The target is a carrier domain-containing protein from Streptomyces.

Target sequence: MTAAALLEILDDLRARPHAPDRAPVQHAALGYLTALVREGLDLDEQEPIPDDRPIGEVGVDSLLALELGDRIAEDIGVTLSAETLADQPTLRELADRLAAEVPAAAA

Starting binder sequence: RRRRREREAFRRRLRRRKARGDDDLLQRAYDFARLIKKKSNSKKRSAREDFWFQQYEELKKVLQ

Folding the sequences together gives this model.
């Protein structure tokens, strides 16, 4: 899942303004975040990446966390604070955050 | 175990960034590791808390 795929889903939602279900956006954001983490940790496709554990438990260290934050800001224009990342959110929680913020950034 | 791979991955990233002279990112990572360490109030140290302490100490050393 890439940033381009996430942005395409947002275009579809704009074409249907009365559709309040953000599940497709959240799912795409989760896939995007999972792909970033897999790349950063150099994990193969067979290794599961849980979305319900704090990202530090998944293996995200301090440097990787900041690199991910910078990459997210570059790709989709959402800035995650260091405080947010230091609270050790799950990937699901981060995906929820991105889903809530991406439409505002794209506007 | 995955924790050994995680420590090795961290050290590899640290060496690469130090070699590139990315001092701003290294400072940010130090502040981040320090913030996580500060948020841990448990007297009971886990392997995860040891890893964050290690990151903090290694970043501190590189920045000195």
């Amino acid at each position: 899942m890439t940033a381009a795929a996430l942005l395409e889903i947002l275009d579809d939602l704009r074409a249907r303004p009365h559709a309040p279900d953000r599940a497709p956006v959240q799912h795409a954001a989760l896939g995007y975040l999972t792909a970033l983490v897999r790349e950063g940790l150099d994990l193969d496709e067979q290794e599961p990446i849980p979305d319900d554990r704090p990202i530090g438990e998944v293996g995200v260290d301090s440097l990787l966390a900041l690199e991910l934050g910078d990459r997210i800001a570059e790709d989709i224009g959402v800035t995650l604070s260091a405080e947010t990342l230091a609270d050790q959110p799950t990937l699901r929680e981060l995906a929820d955050r991105l889903a809530a913020e991406v439409p505002a950034a794209a506007a | 175990r995955r924790r050994r791979r995680e420590r090795e991955a961290f050290r590899r990233r640290l060496r690469r960034r130090k070699a590139r002279g990315d001092d701003d990112l290294l400072q940010r990572a130090y502040d981040f590791a320090r913030l996580i360490k500060k948020k841990s109030n448990s007297k009971k140290r886990s392997a995860r808390e040891d890893f964050w302490f290690q990151q903090y100490e290694e970043l501190k050393k590189v920045l000195q």

Every structure and outcome here comes from computational prediction of the binding interface, and none has been measured.

Q: Our template, the best design so far, is initially the starting binder. Its R13 forms a salt bridge with target D61, hydrogen-bonds to the G40 backbone and lies against L63 and L64. Its R28 pairs with target D70. Should we expect R13E with R28Q to boost binding?

A: No, expect a steep decline. The prediction cannot place this binder reliably. Glutamate would bring a negative charge beside target D61, and glutamine cannot form a salt bridge, though we cannot separate the two effects.

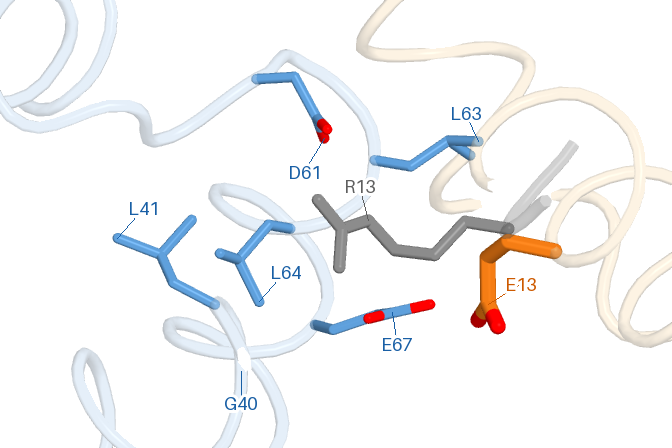
R13E laid onto the template's pose near target G40, D61, L63 and L64, with the old side chain gray, the new one orange and target residues blue. Here and below, any dashes link polar atoms that lie close in one sampled model; a bond that most other predictions lack is treated as absent in the text.

Q: Binder L14 rests on target L63, and binder W52 on target D61 and S62. Is the design with L14M and W52F predicted to bind more strongly?

A: Yes, it appears to bind more strongly, and it becomes the template. M14 only grazes L63, but F52 keeps the old contacts and adds target G56 and Q88. Binder L26 now reaches L63, while binder R48 gains Q88 and loses a hydrogen bond to the G56 backbone. The smaller ring may fit this site better, although L14M could contribute.

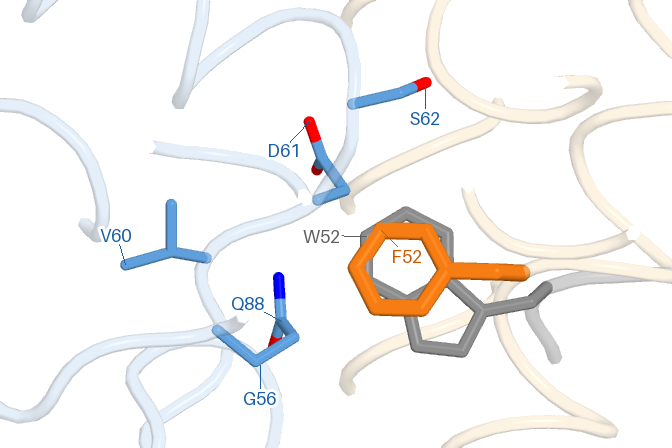
W52F among target G56, D61, S62 and Q88.

Q: Binder F10 covers target D61 and L63, while binder F52 meets target G56, D61, S62 and Q88. What is the expected binding outcome of F10Y with F52L?

A: Probably much diminished binding, with no dependable pose. Tyrosine adds a hydroxyl that may be hard to accommodate, and leucine gives up a broad, flat ring. Either could be responsible.

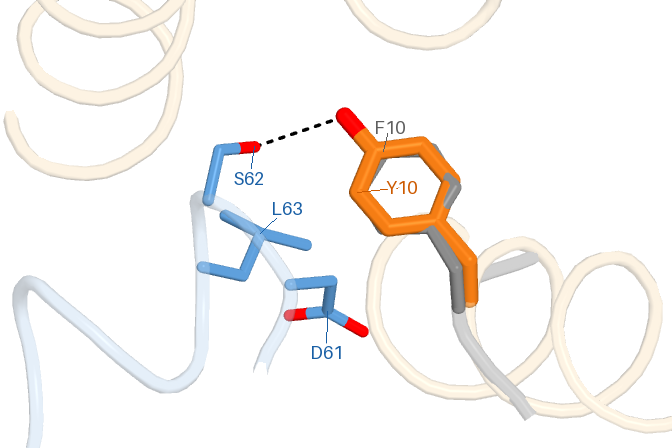
F10Y with target D61, S62 and L63.

Q: Binder E6 touches target G59, binder D24 has no lasting contact, and binder R48 lies against target G56 and Q88. Up, down or flat: how do E6D, D24E and R48N affect predicted binding?

A: Up, and all three replacements enter the template. D6 just brushes G59, and E24 still has no steady partner. N48 sits against target G56 and E57, hydrogen-bonding to the E57 backbone and to Q88, while binder R28 gains target L66. A short amide that can both donate and accept hydrogen bonds plausibly suits this spot, but its effect is not isolated.

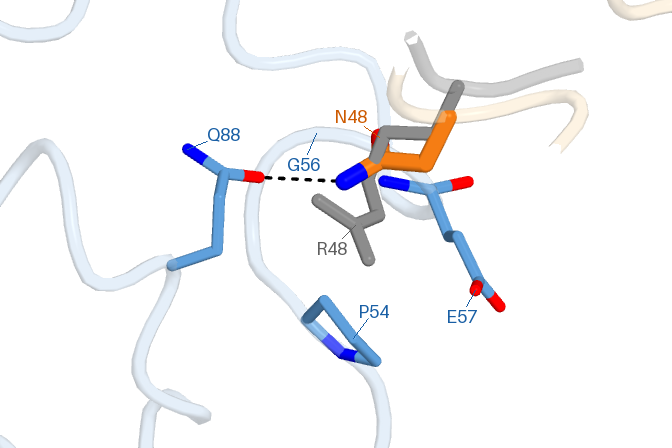
R48N beside target G56, E57 and Q88.

Q: Binder A9 skims target D61, binder K39 forms salt bridges with target E83 and D87, and binder F52 fills its site by target S62. Would A9D, K39H and F52H be preferred over the template for engaging the target?

A: No, the template is predicted to bind better. D9 and H39 hold no steady contacts, and H52 meets target G56, V60, S62 and Q88 only lightly. Binder N48 also loses its backbone hydrogen bond, and binder F32 leaves target A82. Histidine, shorter and mostly uncharged, is probably a poor substitute for lysine here, and it offers less nonpolar surface than phenylalanine.

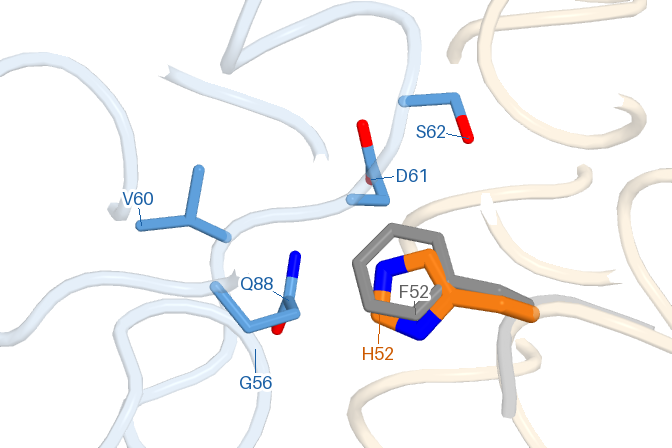
F52H with target G56, V60, D61, S62 and Q88.

Q: Binder I36 contacts target A86 and Q88. Binder Q55, close to F52 and its site, touches target D61 and hydrogen-bonds to the side chain and backbone of S62. Should we expect I36V, F52Y and Q55N to boost binding?

A: No, expect a large decline. Y52 keeps the ring's contacts and even adds hydrogen bonds to target Q88 and the V60 backbone. However, V36 loses Q88, N55 loses D61 while keeping its bonds to S62, and binder R5 no longer pairs with target E47. Shortening two side chains may loosen the fit, or the hydroxyl may strain it. Extra hydrogen bonds do not guarantee a better design.

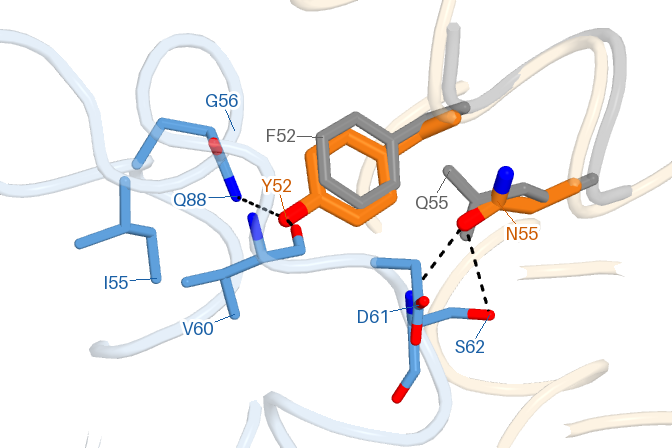
F52Y and Q55N near target V60, D61, S62 and Q88.

Q: Binder R28 lies along target L66 and pairs with D70, and binder F52 spans target G56, D61, S62 and Q88. Is the design with R28K and F52L predicted to bind more strongly?

A: No, it appears to bind far more weakly. K28 makes no salt bridge and hardly reaches L66, L52 retains only Q88, and binder R2 loses a hydrogen bond to the target V58 backbone. F52L has now fared badly with two different partners, suggesting that leucine cannot cover the surface the ring does.

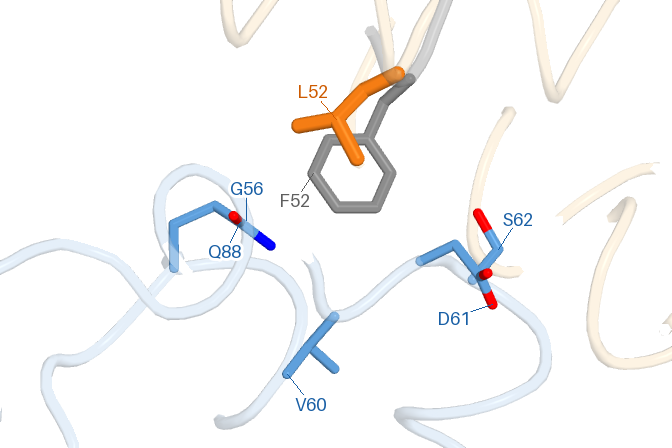
F52L with target G56, D61, S62 and Q88.

Q: Binder R28 engages target L66 and D70, and binder Q55 engages target D61 and S62. What is the expected binding outcome of R28W with Q55L?

A: Probably greatly diminished binding, in a different pose. W28 spreads over target L66, G69, T79, A82 and L85 and hydrogen-bonds to the L80 backbone, while L55 merely grazes L66. Leucine's side chain cannot hydrogen-bond to S62, so the binder may have lost an anchor, or the bulky tryptophan may draw it out of position.

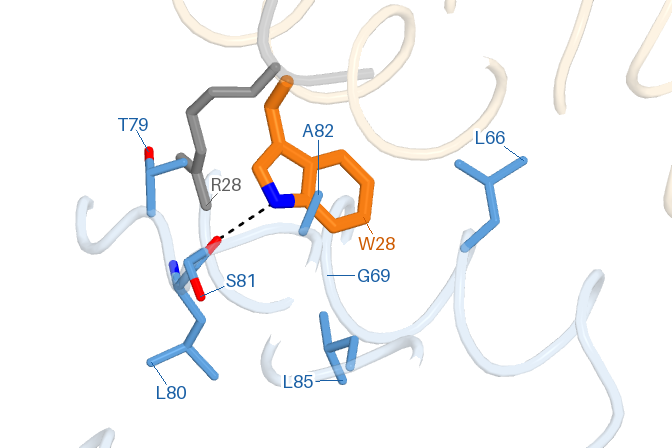
R28W near target L66, G69, T79, L80, A82 and L85, with the old binder laid onto the new pose.

Q: Binder F32 nestles among target S62, A65, L66, A82, L85 and A86. Binder R34 has no stable contact, and binder N48 hydrogen-bonds to target Q88 and the E57 backbone. Up, down or flat: how do F32L, R34V and N48E affect predicted binding?

A: Sharply down. L32 misses A65 and A82, V34 remains without a partner, and E48 forfeits the hydrogen bonds while bringing its negative charge close to E57. An underfilled pocket and charge repulsion are both plausible causes.

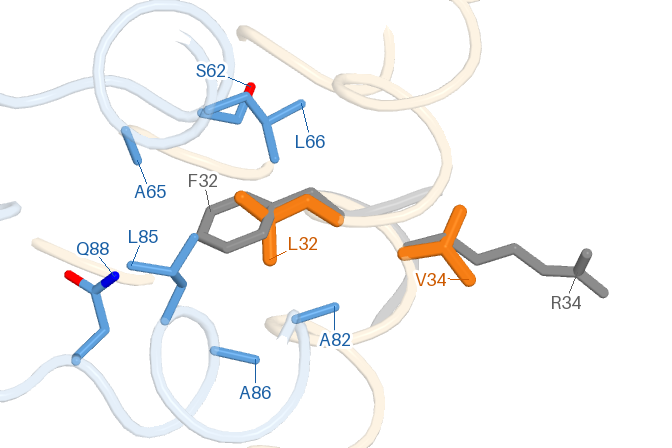
F32L and R34V, with target S62, A65, L66, A82, L85 and A86.

Q: Binder R2 hydrogen-bonds to the target V58 backbone, binder D6 brushes target G59, and binder R13 holds target G40, D61, L63 and L64. Would R2Y, D6T and R13W be preferred over the template?

A: No, the template is predicted to bind much better. The pose shifts, with Y2 skimming target L41, T6 lacking steady contact and W13 keeping only L63. Binder R5 switches from target E47 to D61, and binder R17 loses its salt bridge to target E67. Tryptophan supplies bulk without charge, which probably cannot hold this helix as arginine does.

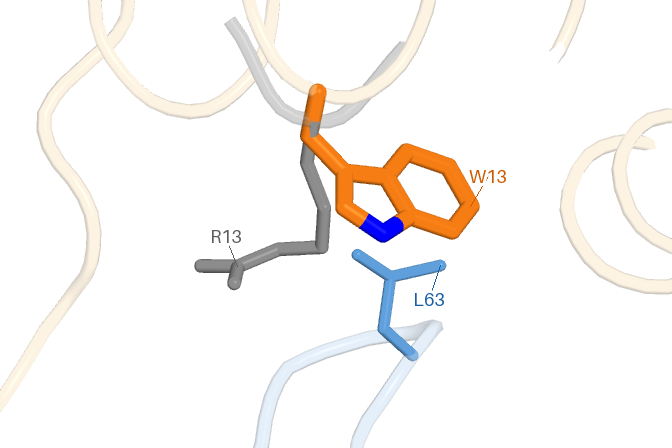
R13W beside target L63, with the old binder laid onto the new pose.

Q: Binder R28 meets target L66 and D70, and binder L35 rests against target E83 and A86. Should we expect R28H with L35I to boost binding?

A: No, expect essentially no change, so the template stays. H28 has only a glancing contact with L66, I35 keeps just A86, and binder F32 loses L66. The contacts do not explain this tolerance. It suggests that the D70 salt bridge is dispensable, and that earlier declines involving position 28 may owe more to the accompanying replacements.

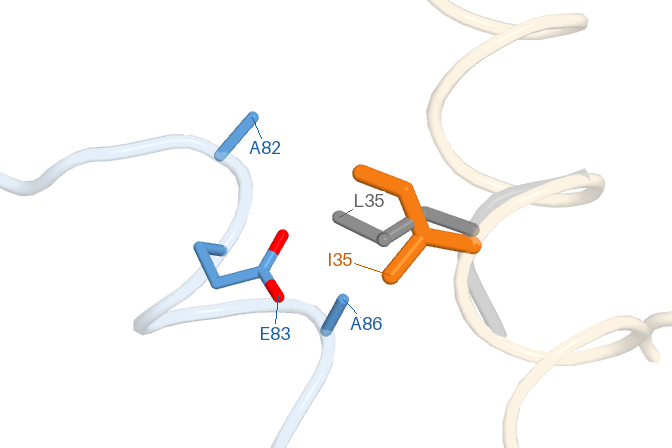
L35I near target A82, E83 and A86.

Q: Binder R28 pairs with target D70, binder K39 with target E83 and D87, and binder F52 lies against target G56, D61, S62 and Q88. Is the design with R28I, K39N and F52K predicted to bind more strongly?

A: No, it appears to bind much more weakly, and no credible arrangement emerges. Asparagine cannot keep the salt bridges of K39, and a flexible, charged lysine is probably ill suited to the ring's site, even with target D61 nearby. The share due to R28I is unknown.

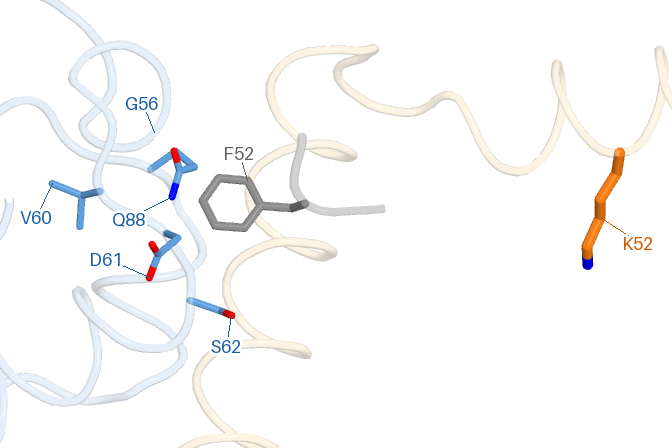
F52K laid onto the template's pose near target G56, D61, S62 and Q88.

Q: Binder R13 and F52 both contact target D61, among other partners, and binder L59 lightly touches target S62. What is the expected binding outcome of R13M, F52M and L59M?

A: Probably severely diminished binding, with the binder's placement left uncertain. Methionine offers neither the charge of arginine nor the rigid face of phenylalanine, so nonpolar bulk alone seems insufficient around D61.

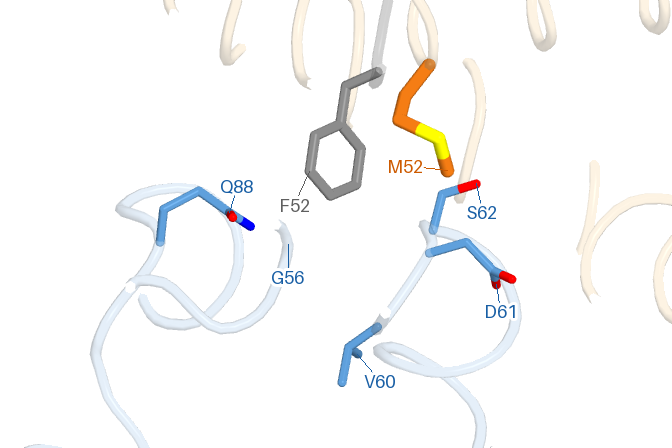
F52M laid onto the template's pose near target G56, D61, S62 and Q88.

Q: Binder F32 occupies the pocket by target L66 and L85, binder N48 bonds to target E57 and Q88, and binder F52 adjoins target S62. Up, down or flat: how do F32L, N48E and F52Y affect predicted binding?

A: Far down, and the model settles on no trustworthy pose. F32L and N48E have already fared badly together, so the same poor filling and repulsion may apply. We learn little about F52Y itself.

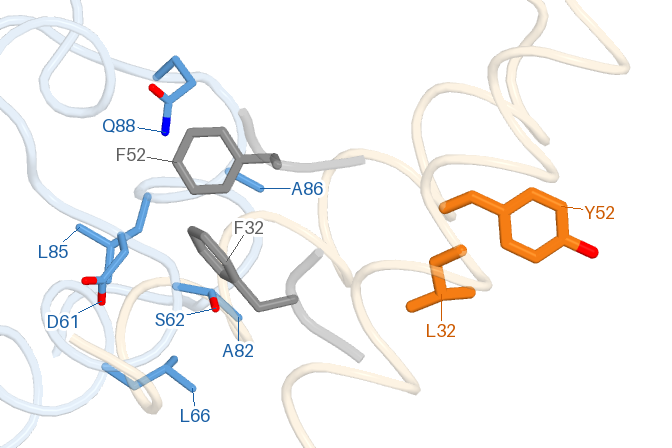
F32L and F52Y laid onto the template's pose near target D61, S62, L66, L85, A86 and Q88.

Q: Binder L25 lies on target L63 and L66, and binder F32 reaches from target S62 and L66 across to A82, L85 and A86. Would L25M with F32Y be preferred over the template?

A: No; neither is predicted to bind better, and we keep the template. M25 trades L63 for target E67. Y32 retains most of the pocket and adds hydrogen bonds to target Q88 and the L85 backbone. Meanwhile, binder L26 leaves L63 and binder K39 loses its salt bridge to target E83. Gains and losses may cancel, and the pocket seems to accept either ring.

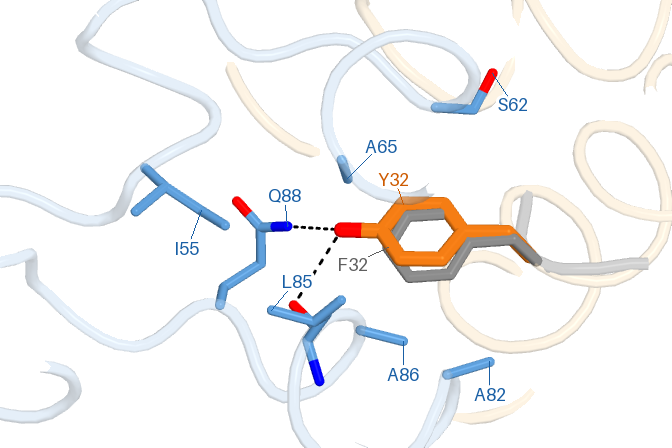
F32Y among target S62, A65, A82, L85, A86 and Q88.

Q: Binder F10 covers target D61 and L63, and binder L35 touches target E83 and A86. Should we expect F10N with L35F to boost binding?

A: No, expect a major decline. N10 keeps D61 and hydrogen-bonds to the target G59 backbone but abandons L63, while F35 retains only A86. Binder R13 gains a salt bridge to target E67, yet binder L25 and R28 both leave target L66. Since L35I lost E83 with no evident cost, reduced nonpolar cover over L63 and L66 is the likelier cause.

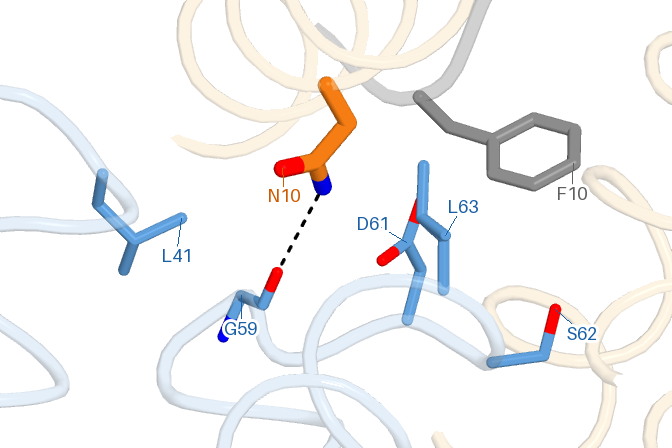
F10N beside target G59, D61 and L63.

Q: Binder R5 pairs with target E47, binder Q55 hydrogen-bonds to target S62, and binder L59 grazes that same serine. Is the design with R5W, Q55K and L59N predicted to bind more strongly?

A: No, it appears to bind far more weakly, and its position on the target is unresolved. Tryptophan cannot form the salt bridge, and lysine, unlike glutamine, cannot accept a hydrogen bond from S62. Both may matter.

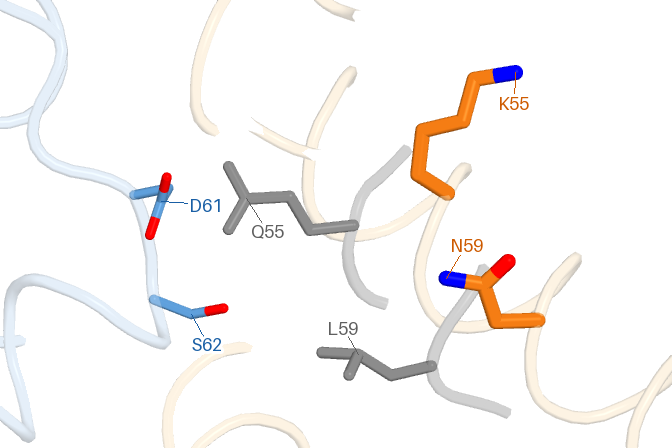
Q55K and L59N laid onto the template's pose near target D61 and S62.

The best design overall therefore carries E6D, L14M, D24E, R48N and W52F. It is predicted to bind far better than the starting binder, with a confidently modelled interface.

Final binder sequence: RRRRRDREAFRRRMRRRKARGDDELLQRAYDFARLIKKKSNSKKRSANEDFFFQQYEELKKVLQ

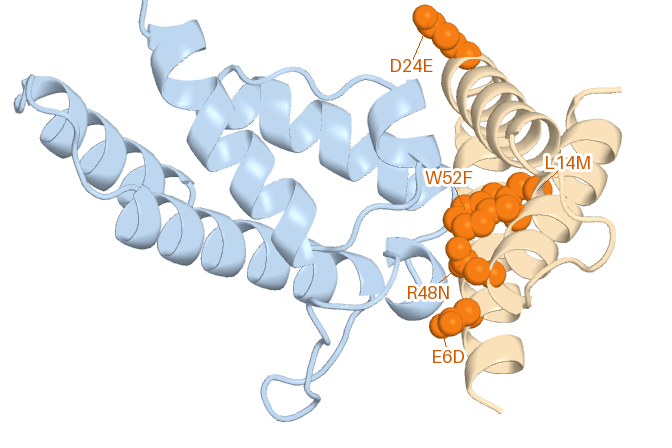
The whole final complex, with the target pale blue, the binder pale orange and the side chains that differ from the start as orange spheres.

So what does this target want? Because replacements always came in groups, each preference is an inference. The predictions favor a binder that surrounds target D61, S62 and L63, with phenylalanine at binder position 10 over L63, arginine at 13 paired with D61, glutamine at 55 bonded to S62, and phenylalanine at 52 reaching from G56 to Q88. They also favor an aromatic ring at 32, in the pocket lined by target A65, L66 and L85, and a small neutral amide at 48 beside target E57 and Q88.

Around this core, binder R5, R17 and K39 complement target E47, E67, E83 and D87, while binder positions 25, 28 and 35 tolerate some change. The predictions discourage acidic side chains facing target D61 or E57, nonaromatic substitutes for the binder's central rings, and new hydrogen bonds gained at the expense of close nonpolar contact.